# Antibody Fv design against a bacterial DUF7793 domain-containing protein

Target sequence: MKTESDTPFVHFLLRDGLLIATYKKGLKVNLAIARQIVQSRLDFMEFKPVATLIRSEGHMTIDKKARDFFASPEGTWGLIAAAMVPCNPFDWALGSFFLHVRKPPMPTRVFSHEDSAIKWLCKFVNEKK

Starting Fv: VH: DVQLQESGPGLVKPSQSLSLTCSVTGYSITSGLYWNWIRQFPGNKLEWMGYISLEGHTNYNPSLKNRVSITRDTSKNQFFLKLNSVTAEDTARYYCTRVNAQGSYWGQGTLVTVSA VL: DIVMTQSQKFMSTSVGDRVSITCKASQNIDDDLAWYQQKPGQSPKLLIYSASTRVTGVPDRFTGSGSGTDFTLTINNMKSEDLADYFCQQYYNDSYTFGAGTKLELK

Predicted complex (target, then binder):
């Protein structure tokens, strides 16, 4: 099983039972790109459930339709929990992700620091292992 | 609409602590990612002092780290600045702020004078 | 500590002019730079972030450029309502340092 994969949009790293998804710098995510990102995650994980840390290299936008898709049952399939960590105060794609978006069907949260996000995510890894 | 309002004593004696409150209306401080204190000195120079995040994590300007603390009371939707061991050089207009996709939200600022 | 230098403390201009305000960082900050406008008697207002990205609602006559250490805010077709202090700010590190500001005045 691969532990790392670099796609055109997202770098995936599997470490300590967590999926770390790093969105590429300058990405403009629309619905079509969002569908490809989710498919790439599913392929990389071989459809196995995982808790995910989502971070960004910055300068990214995610349009409303893409945010709705990411939060939908289809877009969240296979996610046990998701934590989003903006890279700076101006990373509005992650920092304001839930603005006008329906609540995802599984635990999701935004954190200001990766340490806090990882601590929270580990609750879900330890329970299922 | 989101509104921020600073409050606190306008006069503080040297060596004492400055304490300010930011009251937020129209938005929960547990929903906004970063809640900042920024001050503006005579002569217009701006200095970022620190923030408290939605999960209560703080980050401070390294030049102030041993003197500044930022706390919050989520039940009152307020966050607080404490600056210890003040001198006349801490005389400034103090702002609380939040940054988001539409720019930034600032209070009107409150003038704090440090004088004997 | 990252020092942000705005060498022009004052600039005199006329309505309709093109005005360029410069900001220099003491080290590479990539494009982690914001520009703020502060009109007399008002709080600062964010205009531009990521060196060149306008905040929603900011007129397109305001453009930001540069990366690394040298940055410019340009106002094309200057208007009287653009009279303000302009500040750059880096957010590359945790000091979030501001420049000293440039005051824009009508001739």
């Amino acid at each position: 099983m691969k532990t790392e994969s670099d796609t055109p949009f997202v770098h995936f790293l599997l470490r300590d039972g967590l999926l770390i998804a790093t969105y590429k710098k300058g990405l403009k995510v629309n619905l079509a790109i969002a569908r490809q990102i989710v498919q790439s995650r599913l392929d990389f994980m071989e459809f196995k459930p995982v808790a995910t840390l989502i971070r960004s290299e910055g300068h990214m936008t995610i349009d409303k339709k893409a945010r709705d898709f990411f939060a939908s049952p289809e877009g969240t399939w296979g996610l046990i929990a998701a934590a989003m960590v903006p890279c700076n105060p101006f990373d509005w794609a992650l920092g304001s992700f839930f603005l006008h978006v329906r609540k995802p069907p599984m635990p999701t949260r935004v954190f200001s620091h990766e340490d806090s996000a990882i601590k929270w995510l580990c609750k879900f890894v330890n329970e299922k292992k | 609409d989101v509104q921020l309002q600073e409050s606190g004593p306008g006069l503080v004696k040297p060596s004492q602590s400055l304490s300010l409150t930011c009251s937020v209306t129209g938005y929960s401080i547990t929903s906004g990612l970063y809640w900042n204190w920024i001050r503006q000195f005579p002569g217009n120079k701006l200095e970022w002092m620190g923030y408290i995040s939605l999960e209560g994590h703080t980050n401070y300007n390294p030049s102030l780290k041993n003197r500044v603390s930022i706390t919050r009371d989520t039940s009152k939707n307020q966050f607080f600045l404490k600056l210890n061991s003040v001198t006349a050089e801490d005389t400034a207009r103090y702002y609380c702020t939040r940054v988001n996709a539409q720019g930034s939200y600032w209070g009107q600022g409150t003038l704090v004078t440090v004088s004997a | 500590d990252i020092v942000m230098t705005q060498s022009q403390k004052f600039m005199s201009t006329s309505v309709g002019d093109r005005v360029s305000i410069t900001c220099k960082a003491s080290q590479n900050i990539d494009d982690d730079l914001a520009w703020y406008q502060q009109k007399p008697g008002q709080s600062p207002k964010l205009l531009i972030y990521s060196a060149s990205t306008r905040v929603t609602g900011v007129p397109d006559r305001f453009t930001g450029s540069g990366s690394g250490t040298d940055f410019t805010l340009t106002i094309n077709n200057m208007k009287s309502e653009d009279l303000a202090d302009y500040f750059c700010q880096q957010y590359y590190n945790d000091s979030y340092t501001f420049g000293a500001g440039t005051k824009l005045e009508l001739k």

The site centred on the target loop P86–F90, the helical residue W92 and the F111–H113 stretch, with H59 alongside. Structures and outcomes alike came from computational prediction, with no assay behind them. Antibody residues are numbered sequentially along each chain, and each round started from the incumbent, the best design so far.

## 1. Heavy-chain 53, light-chain 30

The mutations were S to A at heavy-chain position 53 and D to Q at light-chain position 30. S53 had hydrogen-bonded to target S112, while D30 had no steady partner. Predicted binding was stronger, and both were kept. A53 only grazed S112, but the longer Q30 hydrogen-bonded to target K25, possibly offsetting that loss.

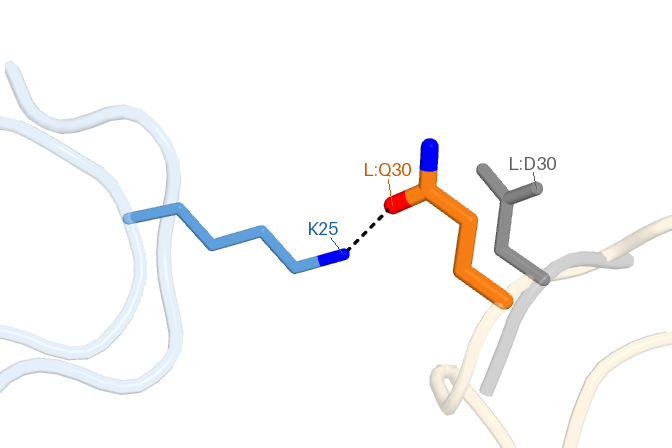
Light-chain D to Q at position 30 near target K25, with the old side chain gray, the new one orange and target residues blue. In every panel, a dashed line is a polar contact in that particular model; some don't hold up in repeat predictions, and the text doesn't count them.

## 2. Heavy-chain 55 and 102

This round made heavy-chain E to D at position 55 and Q to E at position 102. E55 had packed against target F111 and S112 and hydrogen-bonded to S112 and the H113 backbone; Q102 had rested on target W92. The variant ranked lower. Although E102 added a bond to W92, D55 kept only the S112 bonds, perhaps for lack of reach.

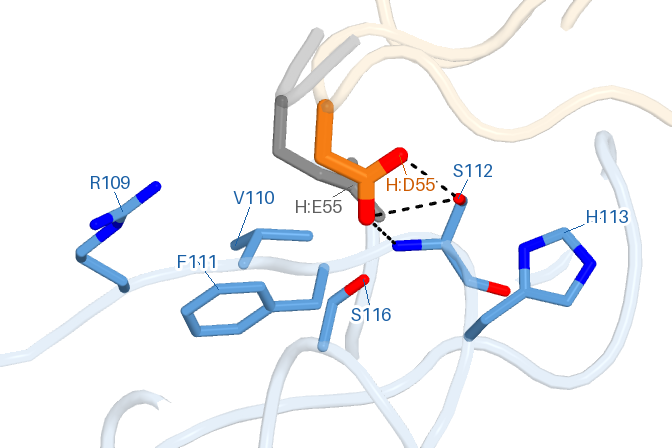
Heavy-chain E to D at position 55, with target R109–H113.

## 3. Heavy-chain 27 and 55

The heavy chain took Y to L at position 27, which had brushed target L99, and E to I at position 55, beside target S112. Predicted binding was far weaker, with no reliable pose. Isoleucine cannot make glutamate's side-chain hydrogen bonds, a plausible but unisolated cause.

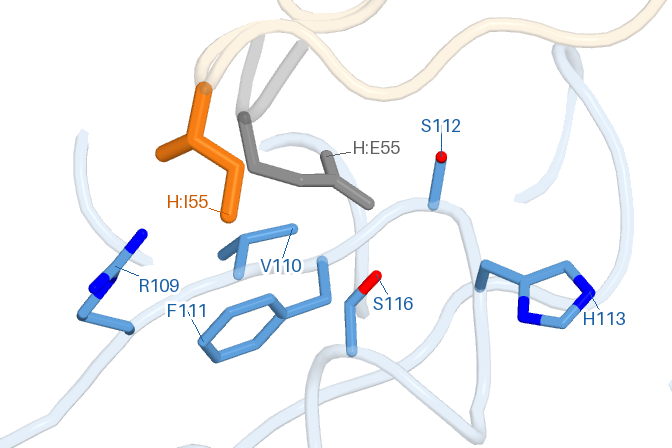
Heavy-chain E to I at position 55, overlaid on the earlier pose with target R109–H113.

## 4. Heavy-chain 34 and 55

Heavy-chain Y to D at position 34 accompanied E to D at position 55. Y34 had lain against target N88, P89 and S112, and E55 against F111–H113. The predicted effect was strongly negative, and the complex became uncertain. The milder result with D55 in round 2 suggested that losing the ring mattered.

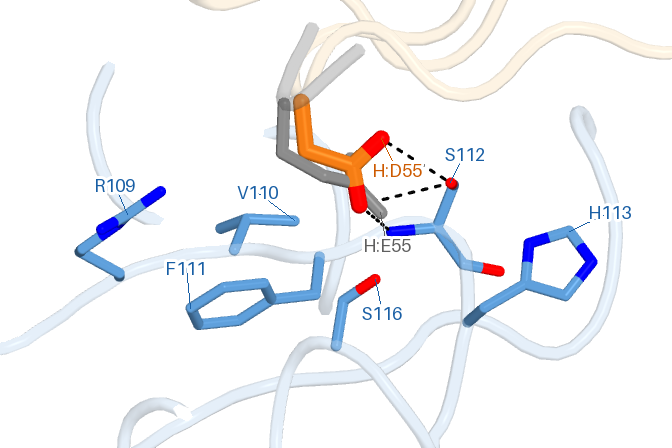
Heavy-chain E to D at position 55, beside target R109–H113.

## 5. Heavy-chain 51

The sole mutation was Y to E at heavy-chain position 51, which had only skimmed target S112. It was predicted to weaken binding. E51 found no steady partner, and heavy-chain Y34 lost touch with target N88, so the tyrosine may have supported its neighbours.

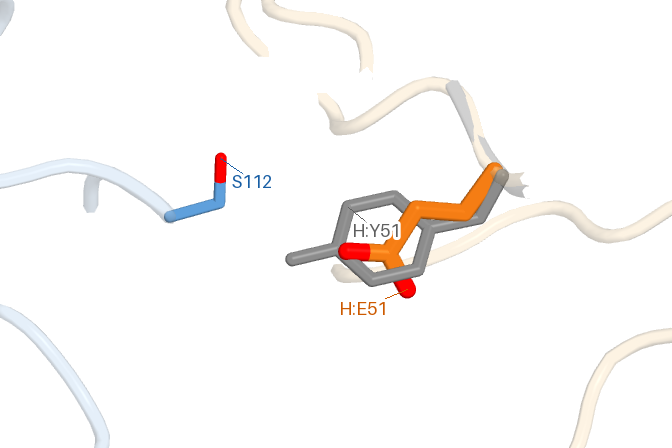
Heavy-chain Y to E at position 51, with target S112.

## 6. Heavy-chain 51 and 55

Heavy-chain Y to K at position 51 was paired with E to I at position 55; both old residues had been next to target S112. The variant ranked far lower and could not be placed confidently. Losing the ring, the hydrogen bonds or both could have been responsible.

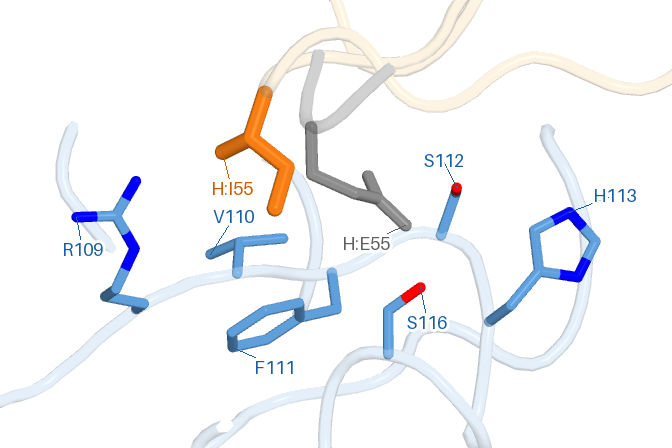
Heavy-chain E to I at position 55, with target R109–H113.

## 7. Heavy-chain 100, light-chain 91

The mutations were N to R at heavy-chain position 100 and Y to K at light-chain position 91. N100 had grazed target P89, F90 and W92, and Y91 had packed against N88 and F90. Predicted binding was much weaker, with no dependable pose. Two long, positive side chains probably suited this largely nonpolar patch poorly.

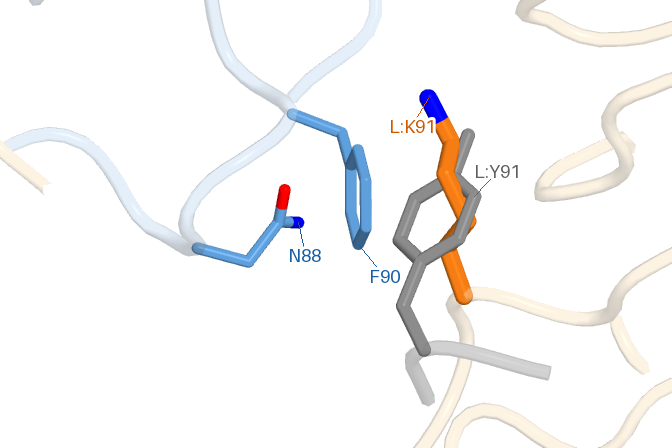
Light-chain Y to K at position 91, with target N88 and F90.

## 8. Heavy-chain 54 and 57

The heavy chain received L to D at position 54 and H to R at position 57. L54 had made glancing contact with target V110–S112, and H57 had leaned on H113. The predicted effect was positive, and both joined the incumbent.

D54 hydrogen-bonded to S112, while R57 bonded to its backbone and still packed against H113. The pose shifted: heavy-chain L33 moved from target P86 onto V110 and F111, and W48 reached F90, while E55 lost its F111 contact and S112 backbone bond. Polar partners seemed to suit this edge, though neither mutation was tested alone.

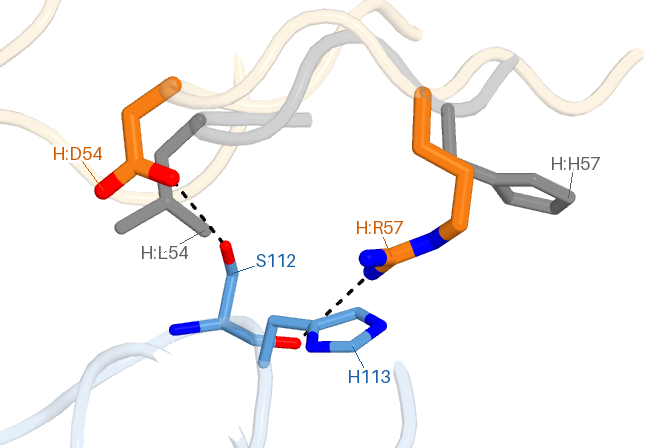
Heavy-chain L to D at position 54 and H to R at position 57 near target S112 and H113, with the old binder overlaid on the new pose.

## 9. Heavy-chain 57, light-chain 96

This round made R to G at heavy-chain position 57 and Y to G at light-chain position 96. R57 had engaged target S112 and H113, and Y96 had covered N88 and F90. The variant ranked far lower, without a trustworthy pose. Glycine has no side chain, so support was probably lost at both patches.

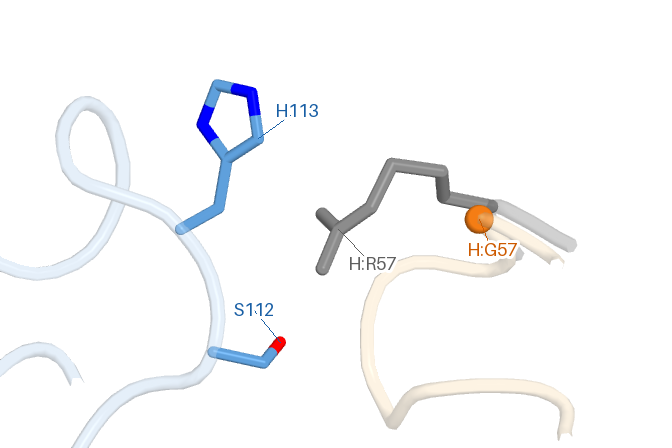
Heavy-chain R to G at position 57, overlaid on the earlier pose with target S112 and H113.

## 10. Heavy-chain 99

The sole mutation was V to S at heavy-chain position 99, which had packed against target W92. It was predicted to strengthen binding and was carried forward.

S99 hydrogen-bonded to the target P89 backbone and packed against P89 and W92. Its hydroxyl apparently satisfied a polar group within a nonpolar patch, which valine could not do. Elsewhere, the heavy-chain S31 backbone bonded to target R109 and light-chain Y49 gained R67 and A93, while heavy-chain L33 left F111 and S112.

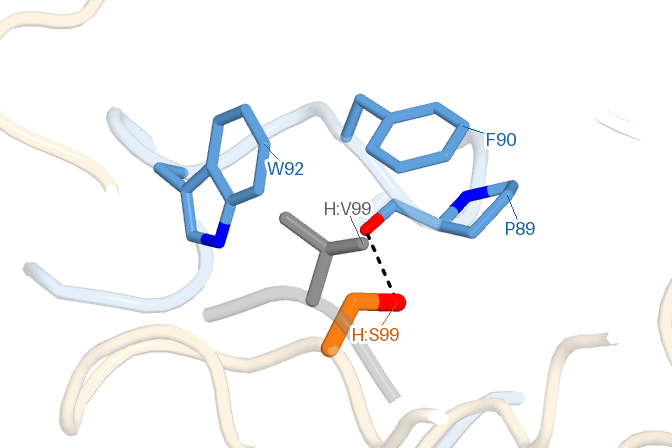
Heavy-chain V to S at position 99, with target P89, F90 and W92.

## 11. Light-chain 32 and 56

The light chain took D to E at position 32 and T to F at position 56. D32 had hydrogen-bonded to target H59, and T56 to the H100 backbone. Predicted binding was weaker. E32 kept its bond and added packing, but F56 had no steady partner, making the lost hydroxyl the likelier cause. Light-chain D31 also left target T61.

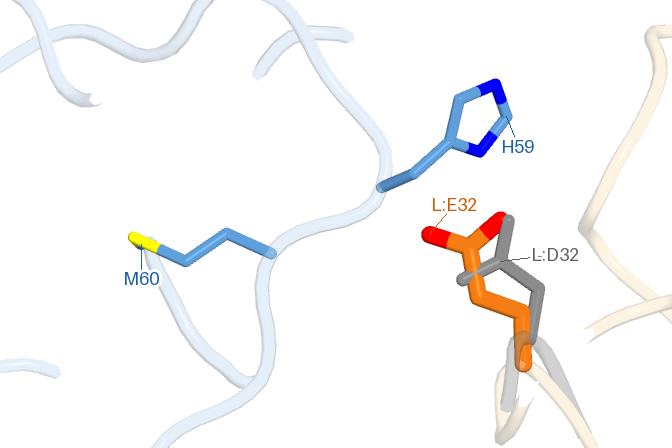
Light-chain D to E at position 32, with target H59 and M60.

## 12. Heavy-chain 99 and 101

Heavy-chain S to A at position 99 came with A to S at position 101. S99 had bonded to the target P89 backbone, and A101 had sat against G95 and S96. The predicted effect was strongly negative. A99 lost that bond, S101 bonded to the backbone of F90 and W92, and the pose shifted, costing heavy-chain Y34 its P86 and N88 contacts. The new bonds apparently could not make up for the old arrangement.

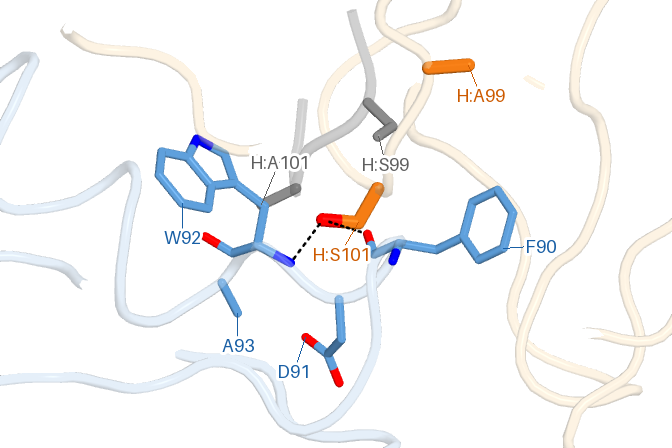
Heavy-chain S to A at position 99 and A to S at position 101 near target F90–A93, with the old binder overlaid on the new pose.

## 13. Heavy-chain 51

This round made Y to M at heavy-chain position 51, which by then packed against target P89. The variant ranked lower. M51 still touched P89, so local contacts did not explain the result. Heavy-chain S31 and light-chain Y49 lost their bonds to target R109 and R67, again suggesting a supporting role for the ring.

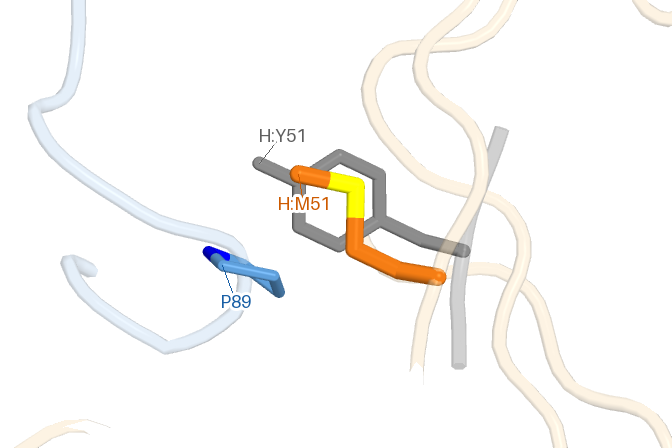
Heavy-chain Y to M at position 51, with target P89.

## 14. Heavy-chain 34, light-chain 91

The mutations were Y to G at heavy-chain position 34 and Y to R at light-chain position 91. Y34 had bonded to the target P86 backbone and packed against N88, P89 and S112; Y91 had lain on F90 and W92. Predicted binding was far weaker, and the pose was unresolved. Removing both rings probably stripped much of the central packing.

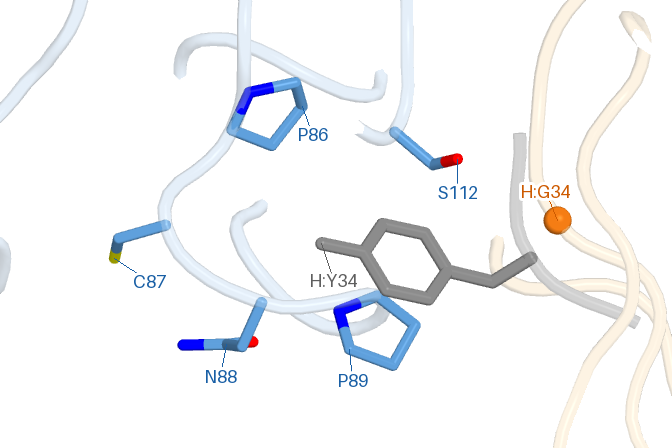
Heavy-chain Y to G at position 34, with target P86–P89 and S112.

## 15. Light-chain 31 and 92

Light-chain D to S at position 31 accompanied Y to R at position 92. D31 had formed a salt bridge with target K28 and touched T61, while Y92 had rested on H59. The pair was predicted to weaken binding greatly. R92 still met H59, but S31 only brushed T61, and light-chain T56 lost its H100 bond. Losing the salt bridge while adding positive charge was a likely cause.

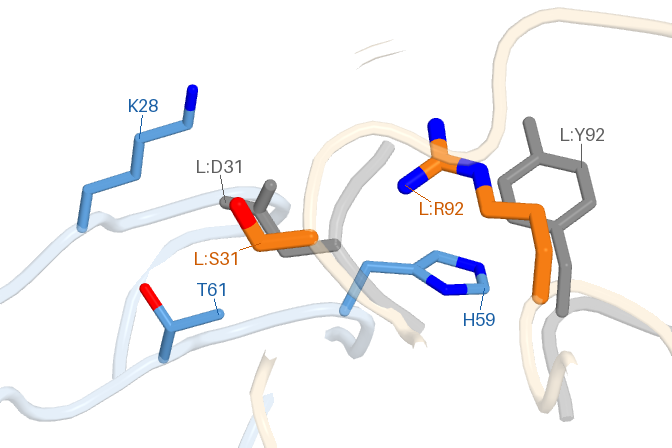
Light-chain D to S at position 31 and Y to R at position 92, with target K28, H59 and T61.

## 16. Light-chain 49

The sole mutation was Y to R at light-chain position 49, a framework residue that had hydrogen-bonded to target R67 and S96 and packed against W92 and A93. The predicted effect was negative. R49 kept the W92 packing but lost both bonds and sat close to R67, where like charges probably repelled.

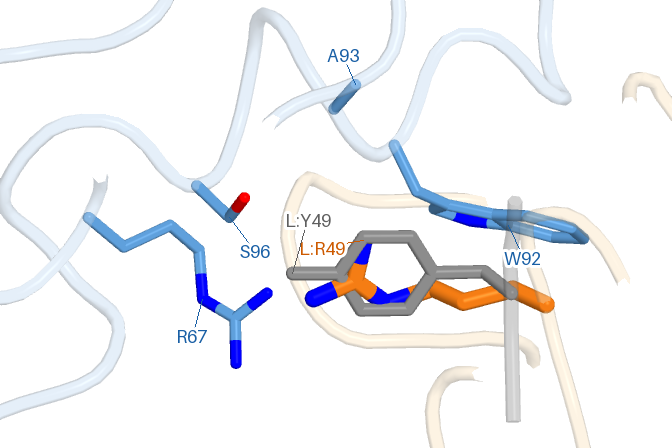
Light-chain Y to R at position 49, with target R67, W92, A93 and S96.

## 17. Heavy-chain 34 and 53

The heavy chain took Y to E at position 34 and A to S at position 53. Y34 had contacted target P86, N88, P89 and S112, which A53 only grazed. The variant ranked far lower, with no credible pose. Since the starting Fv had accommodated S53, replacing the ring with an acid was the likelier cause.

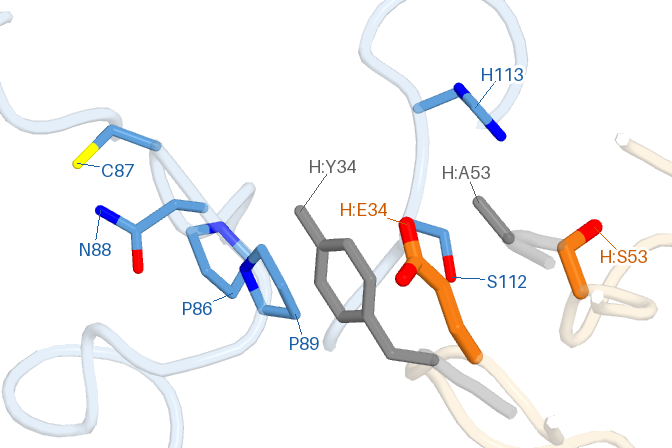
Heavy-chain Y to E at position 34 and A to S at position 53, with target P86–P89, S112 and H113.

## The best design

The round 10 design ranked highest, far above the start, with a confidently predicted interface. It carried heavy-chain A53, D54, R57 and S99 and light-chain Q30, although Q30's contact with target K25 did not persist.

Final Fv: VH: DVQLQESGPGLVKPSQSLSLTCSVTGYSITSGLYWNWIRQFPGNKLEWMGYIADEGRTNYNPSLKNRVSITRDTSKNQFFLKLNSVTAEDTARYYCTRSNAQGSYWGQGTLVTVSA VL: DIVMTQSQKFMSTSVGDRVSITCKASQNIQDDLAWYQQKPGQSPKLLIYSASTRVTGVPDRFTGSGSGTDFTLTINNMKSEDLADYFCQQYYNDSYTFGAGTKLELK

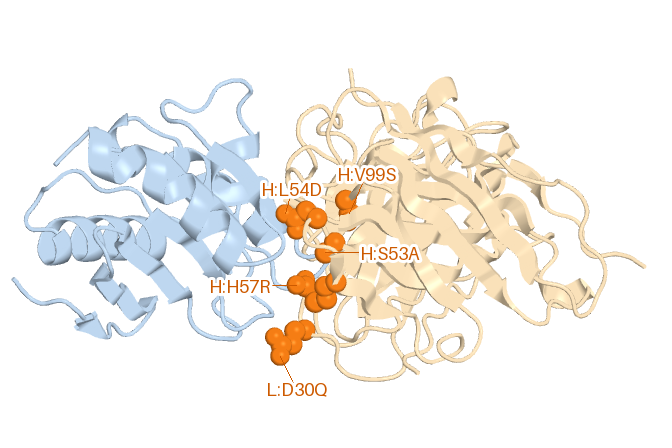
The final complex, with the target pale blue, the binder pale orange and side chains that differ from the start as orange spheres.

## What the predictions favored

Around target N88–W92, the predictions favored tyrosines at heavy-chain 34 and 51 and light-chain 49, 91 and 96, with a small hydroxyl at heavy-chain 99 to meet the P89 backbone. Target S112 and H113 suited the hydrogen-bonding heavy-chain trio D54, E55 and R57. At the rim, the preferred designs kept an acid at light-chain 31 for target K28 and a hydroxyl at light-chain 56 for the H100 backbone.

The predictions disfavored swapping the central rings for charges or glycine, shortening heavy-chain E55 or making it nonpolar, and placing positive charge beside target R67. Only heavy-chain 51 and 99 and light-chain 49 were mutated alone, so the other preferences were inferred from paired mutations.